# A minibinder for a Hymenobacter lipocalin-like protein

The starting design is an 84-residue helical minibinder that lays its third helix against the strands of a lipocalin-like protein from Hymenobacter. Helix 4 packs alongside, while helices 1 and 2 reach the target's loops.

Target: MQRVRLFWLVCLALSLSAGCKKEKTDSKAALLLDKNWQVQAISITSTGAQAGTVDGYALLQPCEKDNYLRFSADKTLEQNEGANRCADKPQQSKGSWDVHPDYTTISLQLPEYSRVAAVQMDIVTLEESRLVLKSTVVQPDQTVVTLTTFGVQ

Starting design: QELAAFFDEDLFERLASMNFDFAIIFLIQFFAENLDGADFRELFRAYIEFRRSGGRDPEARRRFERLLRRFRRRYERRERRERQ

Predicted starting complex, target first:
Amino acid sequence: MQRVRLFWLVCLALSLSAGCKKEKTDSKAALLLDKNWQVQAISITSTGAQAGTVDGYALLQPCEKDNYLRFSADKTLEQNEGANRCADKPQQSKGSWDVHPDYTTISLQLPEYSRVAAVQMDIVTLEESRLVLKSTVVQPDQTVVTLTTFGVQ
Amino acid sequence: QELAAFFDEDLFERLASMNFDFAIIFLIQFFAENLDGADFRELFRAYIEFRRSGGRDPEARRRFERLLRRFRRRYERRERRERQ
């Protein structure tokens, strides 16, 4: 009798804790979901044997600058060409995304990468109209860091 | 799957047809982790040269295509030796 009542109370407490995590996750999800995330900056920095920085945004063609990513709650990722579609490219491509529950990392999988694992990146910034993703790769003789900054269209 | 199989016949067309922001993420995440440092730097330079022309420089295009095929052959040979 007493053990059954205590078990019920513990289960209720755990449910309340899960609810708090759900609210926090929903708040972060609302920042990411259903927005047209357009690239505004790309920085590629290498240290070590080939030190230097490349301005990746300067290498975008005009037809690539209005492209966007859109994240949907069903874990669908859309890559869309925007108003100025590059020649011979589809208007949109569909892939998938996932995010660590604490919103520290995100993984992206696009059809063009179907033969490799999802690309995983650190979430440096996630705000109402600003998303910054970081890829860090360490080799024996260099470290390569890519920062990609998105704004909302 | 072995690194050489990733350099399949469709890789150039996938990289050429992808928007730069996704192709460069792919190049950096996968190739920097898996290639020798010199090979990665050569691949990265060739891809950037190809992109600077907007894909309109046929010499840069041919150089990049030949490089991908050369890497496939190199890594196929290396991987065969390692299995023996």
């Amino acid at each position: 009798m007493q053990r059954v009542r205590l078990f019920w109370l513990v289960c209720l407490a755990l449910s309340l804790s899960a609810g708090c995590k759900k609210e926090k996750t929903d708040s972060k999800a609302a920042l990411l979901l259903d927005k047209n995330w357009q690239v505004q900056a790309i920085s590629i920095t290498s240290t070590g044997a080939q030190a230097g920085t490349v301005d990746g945004y300067a290498l975008l063609q005009p037809c690539e600058k209005d492209n966007y990513l859109r994240f949907s709650a069903d874990k669908t990722l859309e890559q869309n060409e925007g108003a100025n579609r590059c020649a011979d490219k589809p208007q949109q491509s569909k892939g998938s995304w996932d995010v660590h529950p604490d919103y520290t990392t995100i993984s992206l999988q696009l059809p063009e990468y179907s033969r490799v694992a999802a690309v995983q990146m650190d979430i440096v910034t996630l705000e109402e109209s600003r998303l910054v993703l970081k890829s860090t790769v360490v080799q024996p003789d260099q470290t390569v860091v890519t920062l990609t900054t998105f704004g909302v269209q | 799957q072995e690194l050489a199989a990733f350099f399949d016949e469709d890789l150039f067309e996938r990289l050429a047809s992808m928007n730069f922001d996704f192709a460069i993420i792919f190049l950096i995440q996968f190739f920097a982790e898996n290639l020798d440092g010199a090979d990665f730097r050569e691949l990265f330079r060739a891809y950037i040269e190809f992109r600077r022309s907007g894909g309109r420089d046929p010499e840069a295009r041919r150089r990049f295509e030949r490089l991908l095929r050369r890497f496939r052959r190199r890594y196929e040979r290396r991987e065969r030796r390692e299995r023996q």

All structures and outcomes here are computed, not measured. Each mutant is built on the current lead, initially the starting design. Residues belong to the binder unless marked as the target's.

## Aromatic contacts and the rim

Phe6 and Phe26 rest on target Val116, Arg41 forms a salt bridge with target Asp141, and Arg52 lies against target Leu59. Does Phe6Met/Phe26Trp/Arg41Ala/Arg52Glu push affinity up or down?

Down, in the prediction. Trp26 trades target Val116 for Val119, and Ala41 cannot form the salt bridge. That lost charge pair may contribute, though no edit is tested alone.

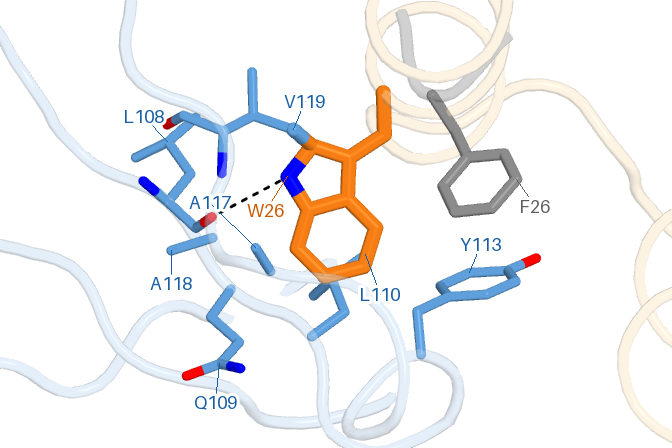
Phe26Trp near target Tyr113 and Val119, with the old side chain gray, the new one orange and target residues blue. Here and below, any dashes link polar atoms that lie close in one sampled model; the text goes by what most predictions agree on, which may be fewer bonds.

Ala32 and Glu33 touch target Val137, and the Ala32 backbone hydrogen-bonds to target Gln139. Does Ala32Pro/Glu33Trp improve binding?

No, predicted binding is worse, and the pose is uncertain. Proline lacks a backbone NH and may distort the end of helix 3.

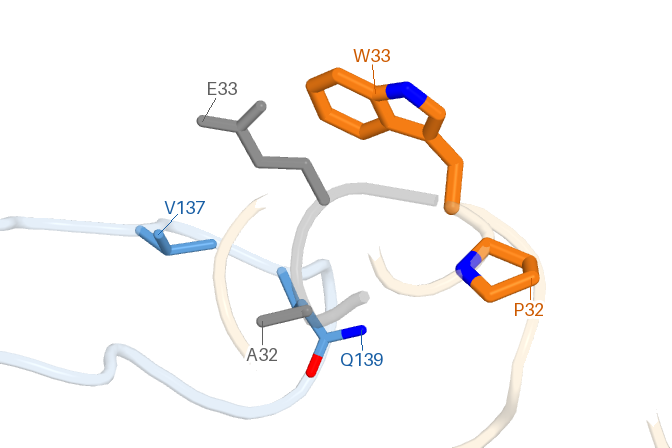
Ala32Pro/Glu33Trp laid onto the earlier pose, beside target Val137 and Gln139.

Phe22 nestles among target Leu69, Gln79, Leu110 and Tyr113. Glu33 meets target Val137, Arg45 grazes target Gln50, and Arg52 meets target Leu59. Does Phe22Trp/Glu33Met/Arg45Leu/Arg52Leu make a better or worse binder?

A far worse one, as modelled. With no reliable pose, contacts cannot show which edit is responsible.

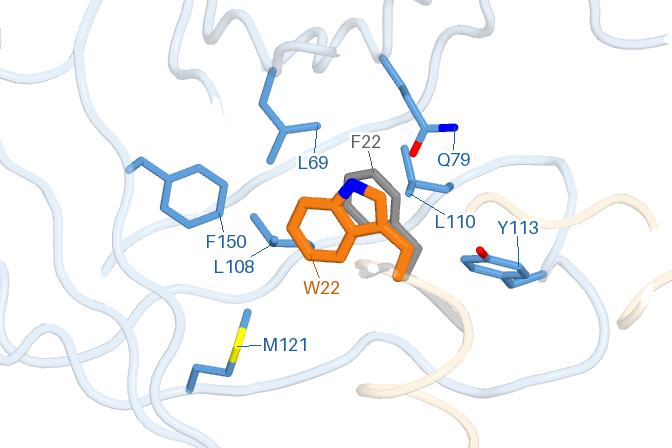
Phe22Trp among target Leu69, Gln79, Leu110 and Tyr113.

The Ser17 backbone hydrogen-bonds to target Lys89, and Phe44 covers target Ile44 and Val54. Can you order Ser17Gln/Phe44Leu without losing binding?

Yes, binding is expected to hold about steady, and the current lead stays. Gln17 keeps the backbone bond. Leu44 loses steady contact, perhaps offset by new packing from Phe26 and Phe40.

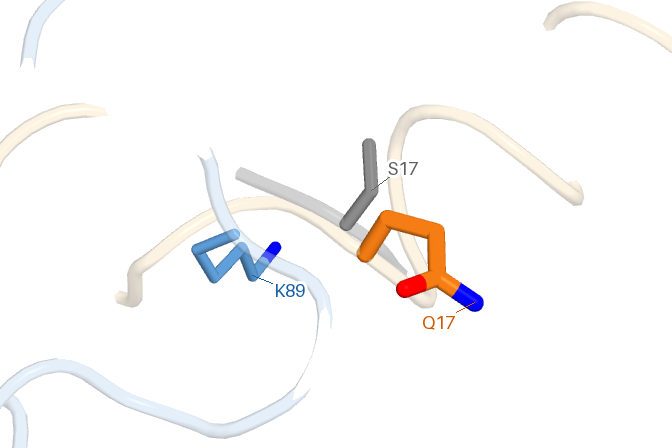
Ser17Gln beside target Lys89.

## Against the target's strands

Ile25 sits against target Val119 and Met121, and Phe26 against target Tyr113 and Val116. Does Ile25Gln/Phe26Leu bind better or worse than the current lead?

Better, by prediction, and it becomes the current lead. Gln25 keeps the packing and adds hydrogen bonds to target Ser135 and Thr146, while Leu26 meets target Val119. The amide probably suits these hydroxyls in an otherwise greasy patch, though either edit could contribute.

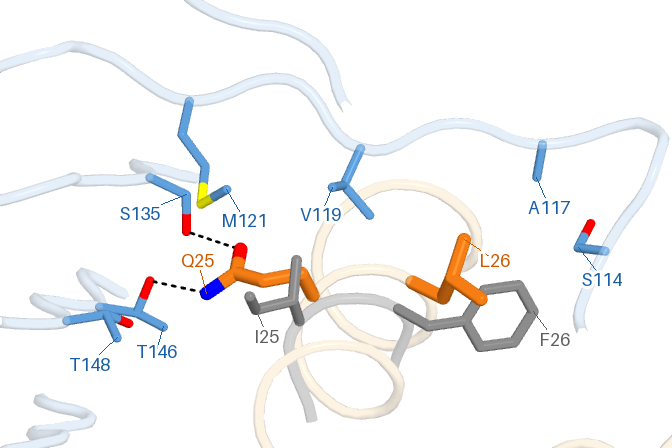
Ile25Gln/Phe26Leu with target Val119, Met121, Ser135 and Thr146.

Gln25 now holds those bonds, Glu2 brushes target Val116, and Ile28 and Ala32 touch target Val137. Does Glu2Trp/Gln25Met/Ile28Val/Ala32Gln move affinity up or down?

Sharply down, as computed. Met25 gives up both hydrogen bonds and the contact with target Val119. This plausibly hurts, but may not explain so large a drop, especially as Gln32 gains contacts.

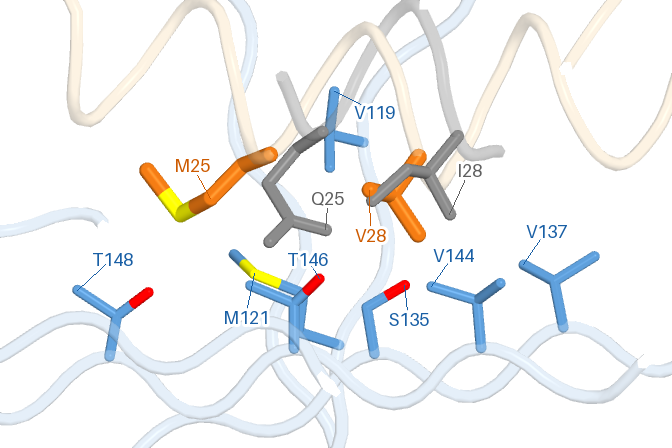
Gln25Met/Ile28Val with target Met121, Ser135, Val137 and Thr146.

## Flanking helices and loops

Ala16 has no steady partner, while Arg52 leans on target Leu59. Does Ala16Leu/Arg52Ala strengthen binding?

No, modelled binding weakens. Leu16 only skims target Lys89, Ala52 hardly reaches target Leu59, and Arg51 loses its bond to that leucine's backbone. A long side chain at 52 may help seat helix 4.

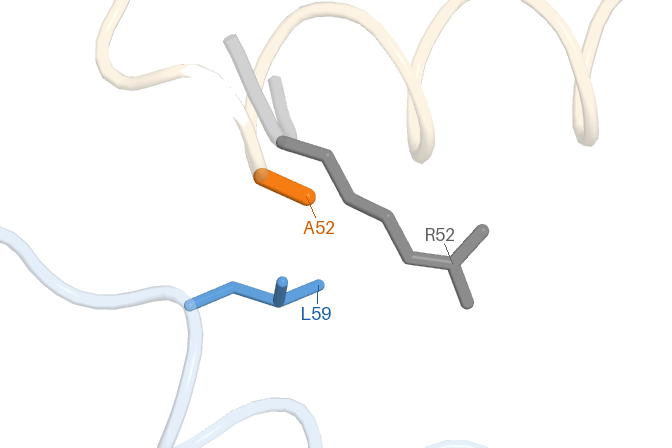
Arg52Ala beside target Leu59.

Met18 contacts target Tyr113, and Phe40 contacts target Gln139, Gln142 and Val144. Phe30 and Leu35 graze target Ala117 and Gln139, respectively. Is Met18Arg/Phe30Tyr/Leu35Val/Phe40Met a better or worse binder?

Far worse, the prediction says, with no dependable pose. Added charge at 18 or the lost ring at 40 could disturb packing, but this is conjecture.

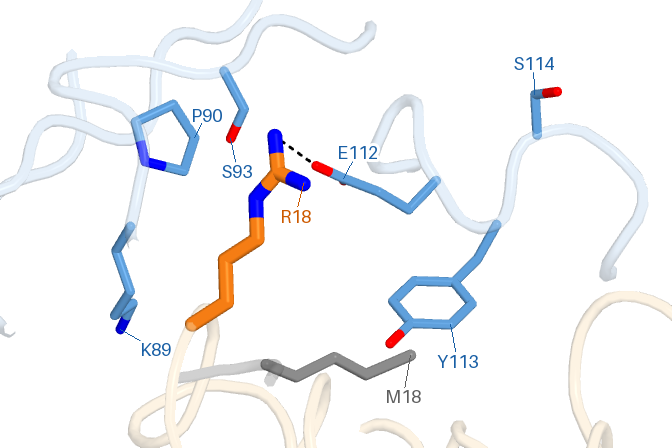
Met18Arg near target Lys89, Glu112 and Tyr113.

Ala5 brushes target Val116, while Gln29 touches target Val119 and hydrogen-bonds to the backbone of target Gln120. Can you order Ala5Ile/Gln29Phe without sacrificing binding?

No, binding is expected to drop. Ile5 makes little contact. Phe29 lies against target Val119 and Gln120 but cannot hydrogen-bond, suggesting that this stretch of backbone prefers a polar partner.

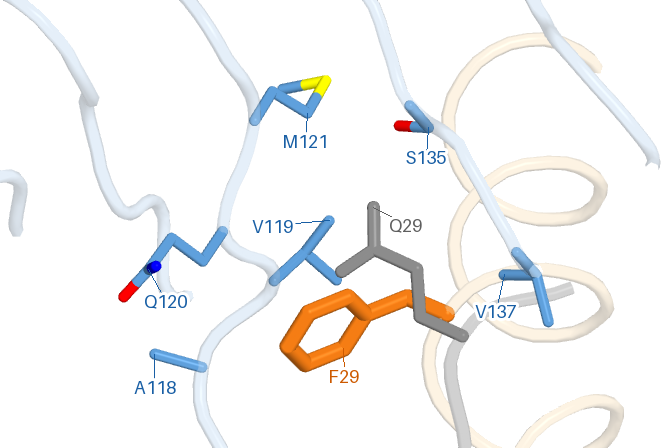
Gln29Phe beside target Val119 and Gln120.

Leu35 skims target Gln139, and Phe44 rests on target Ile44. Does Leu35Tyr/Phe44Arg bind better or worse than the current lead?

Far worse, as predicted, and its placement is unresolved. Leucine at 44 is tolerated in an earlier mutant, so arginine's charge may matter more than the missing ring, though Tyr35 could also be responsible.

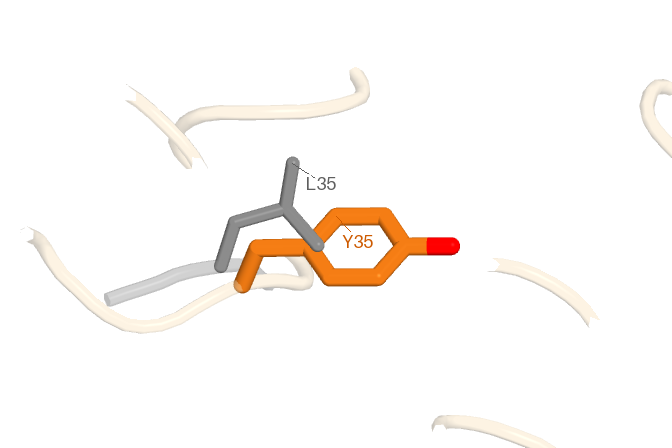
Leu35Tyr laid onto the earlier pose, with no target residue close enough to draw.

Arg14 and Phe22 contact target Tyr113, with Phe22 also against target Leu108 and Leu110. Phe40 meets target Val144, and Arg51 pairs with target Glu64. Which way does Arg14Ser/Phe22Asp/Phe40Met/Arg51Asp push affinity?

Steeply down, in the model, leaving no trustworthy pose. Asp22 would put charge in a hydrophobic pocket and Asp51 would face another acid, both likely penalties.

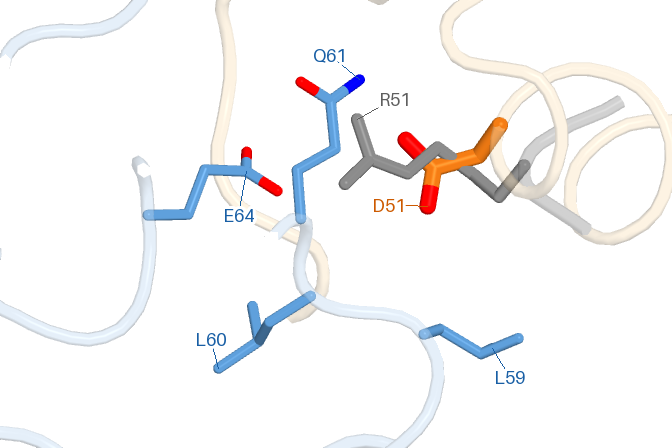
Arg51Asp laid onto the earlier pose, near target Leu59 and Glu64.

## Helix 3 and its neighbours

Phe6 touches target Val116, and Phe44 touches target Ile44. Between them, Gln25 and Gln29 hydrogen-bond to target Ser135, Thr146 and Gln120. Does Phe6Leu/Gln25Met/Gln29Leu/Phe44Leu improve binding?

No, computed binding is far worse, and the binder cannot be placed with confidence. Removing both amides may cost helix 3 the bonds that position it.

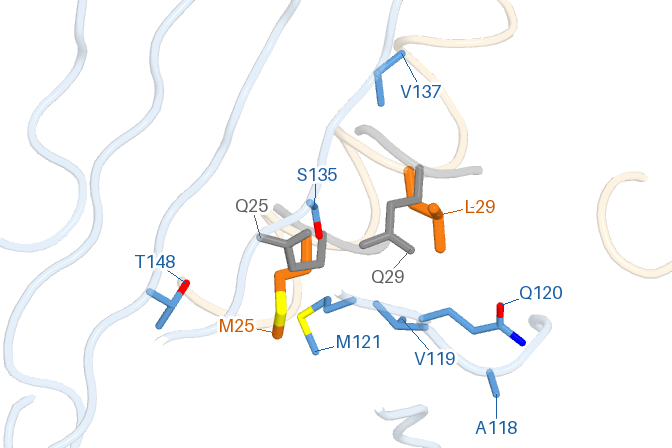
Gln25Met/Gln29Leu near target Gln120, Met121 and Ser135.

Asp21 only grazes target Val39, Ile42 and Phe150, while Ile24 meets target Ile44. Does Asp21Phe/Ile24Leu make a better or worse binder?

A better one, by prediction, and both edits join the current lead. Phe21 settles against target Leu108, Met121, Thr148 and Phe150, while Leu24 keeps the old contact. A ring probably suits this largely nonpolar surface better than a carboxylate, which is costly to strip of water.

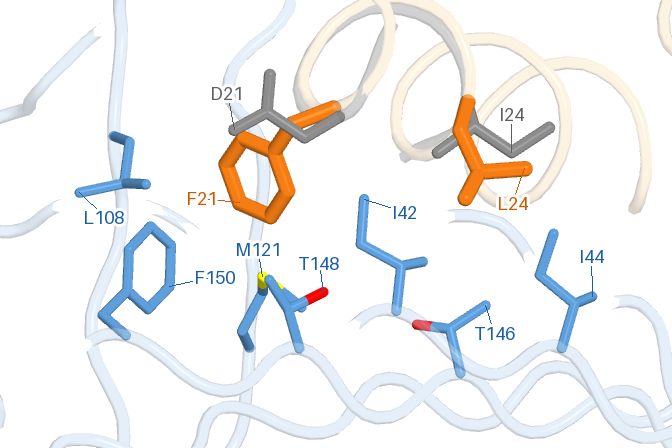
Asp21Phe/Ile24Leu with target Ile44, Leu108, Met121 and Phe150.

Leu24 rests on target Ile44, and Gln25 still bonds to target Ser135 and Thr146. Can you order Leu24Val/Gln25Ser and keep binding intact?

No, predicted binding falls. Val24 retains its partner, but Ser25 loses both bonds and the packing against target Met121. Serine is polar but apparently too short.

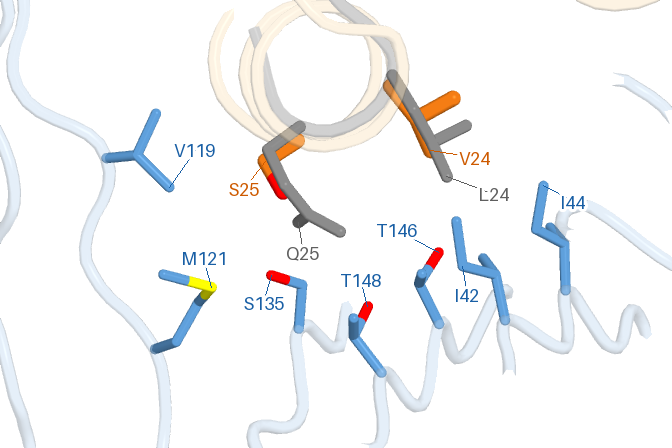
Leu24Val/Gln25Ser with target Ile44, Ser135 and Thr146.

Glu2 skims target Val116, Met18 meets target Tyr113, the Leu35 backbone bonds to target Gln139, and Arg41 pairs with target Asp141. Does Glu2Asp/Met18Phe/Leu35Gly/Arg41Lys bind better or worse than the current lead?

Far worse, as modelled. Phe18 gains contacts, but Lys41 makes no salt bridge, and positions 32 and 35 lose their backbone bonds to target Gln139. A looser hold on that target loop is a plausible cause.

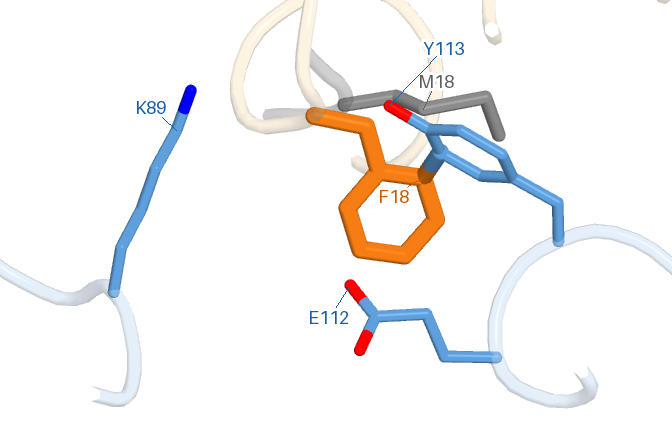
Met18Phe beside target Lys89, Glu112 and Tyr113.

Phe6 now touches target Ser114, and Phe21 sits against target Leu108, Met121, Thr148 and Phe150. Does Phe6Leu/Phe21Trp send affinity up or down?

Down, by computation. Trp21 additionally reaches target Ile42, Leu69 and Leu133 and hydrogen-bonds to target Thr148, so contacts alone do not explain the result. Crowding, or the lighter contact of Leu6, may be involved.

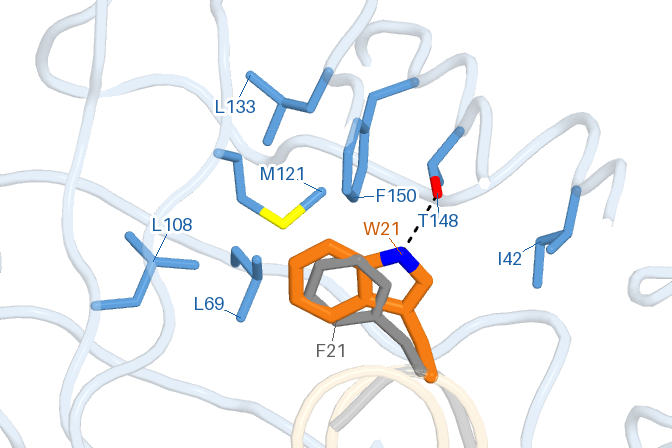
Phe21Trp among target Ile42, Leu69, Leu133, Thr148 and Phe150.

Phe22 lies among target Leu69, Leu108, Leu110 and Tyr113. Ile28 and Ala32 touch target Val137, and Ile48 touches target Leu59. Does Phe22Trp/Ile28Met/Ala32Gly/Ile48Phe improve binding?

Yes, predicted binding rises, and this becomes the current lead. Trp22 reaches target Leu77 and hydrogen-bonds to target Gln79. Met28 extends across target Ser135, Thr136, Val137, Val144 and Thr146, Phe48 adds target Ile44 and Val54, and Gly32 keeps its backbone bond. Fuller packing probably helps, although no edit is isolated. Phe22Trp also appears in an earlier mutant that fares far worse, so the accompanying edits matter.

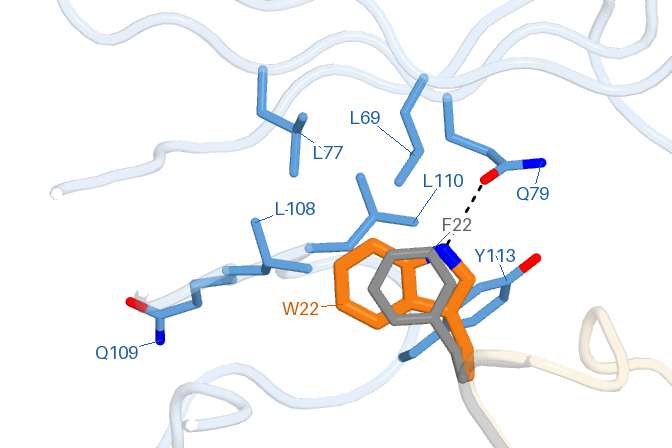
Phe22Trp among target Leu69, Leu77, Gln79 and Tyr113.

Leu15 has no steady partner, and Phe30 rests on target Ala117. Is Leu15Ala/Phe30Glu a better or worse binder?

Neither; predicted binding is comparable, and the current lead stays. Ala15 has no steady partner either, and Glu30 only brushes target Ala117, suggesting that both positions are peripheral.

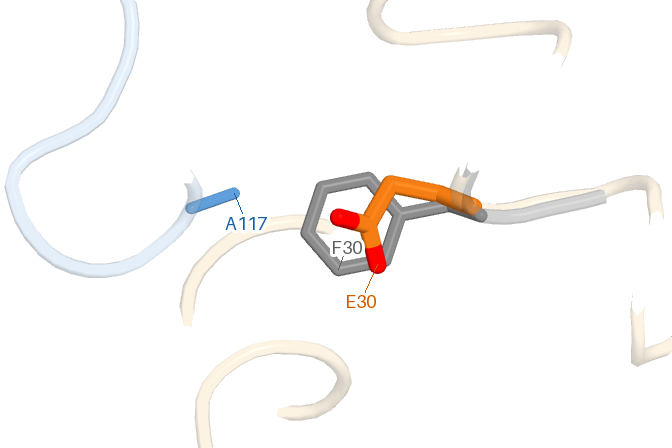
Phe30Glu beside target Ala117.

## The whole interface

The best design carries Asp21Phe/Phe22Trp/Ile24Leu/Ile25Gln/Phe26Leu/Ile28Met/Ala32Gly/Ile48Phe. It has a confidently modelled interface and is predicted to bind far better than the start.

Final design: QELAAFFDEDLFERLASMNFFWALQLLMQFFGENLDGADFRELFRAYFEFRRSGGRDPEARRRFERLLRRFRRRYERRERRERQ

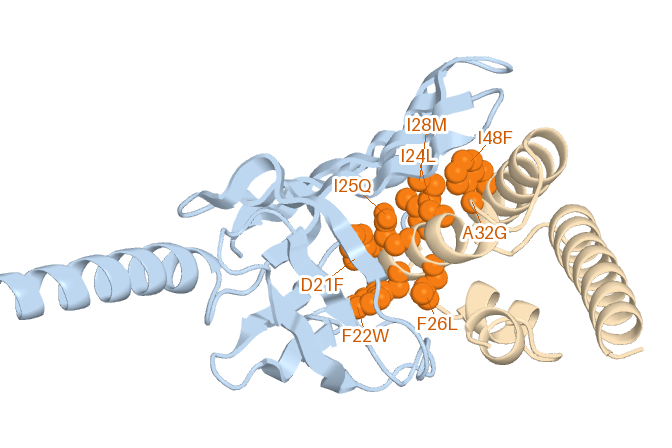
The final complex, with the target pale blue, the binder pale orange and side chains that differ from the start as orange spheres.

The predictions favor a helix 3 that fills the target's hydrophobic surface: phenylalanine at 20 and 21, an aromatic ring at 22, leucine at 24 and 26, and methionine at 28. Within that packing they favor glutamine at 25 and 29, long and polar enough to reach the target's hydroxyls and backbone. Because the edits come in groups, the evidence is strongest for the combination.

Around the edge, they favor aromatic packing at 40 and 48, backbone bonds from 32 and 35 to target Gln139, and arginines at 41, 51 and 52 facing target Asp141, Glu64 and Leu59, respectively. They argue against charge at 21, 22 or 44, short or nonpolar side chains at 25, nonpolar ones at 29, proline at 32, and assuming that a larger ring with more contacts must be better.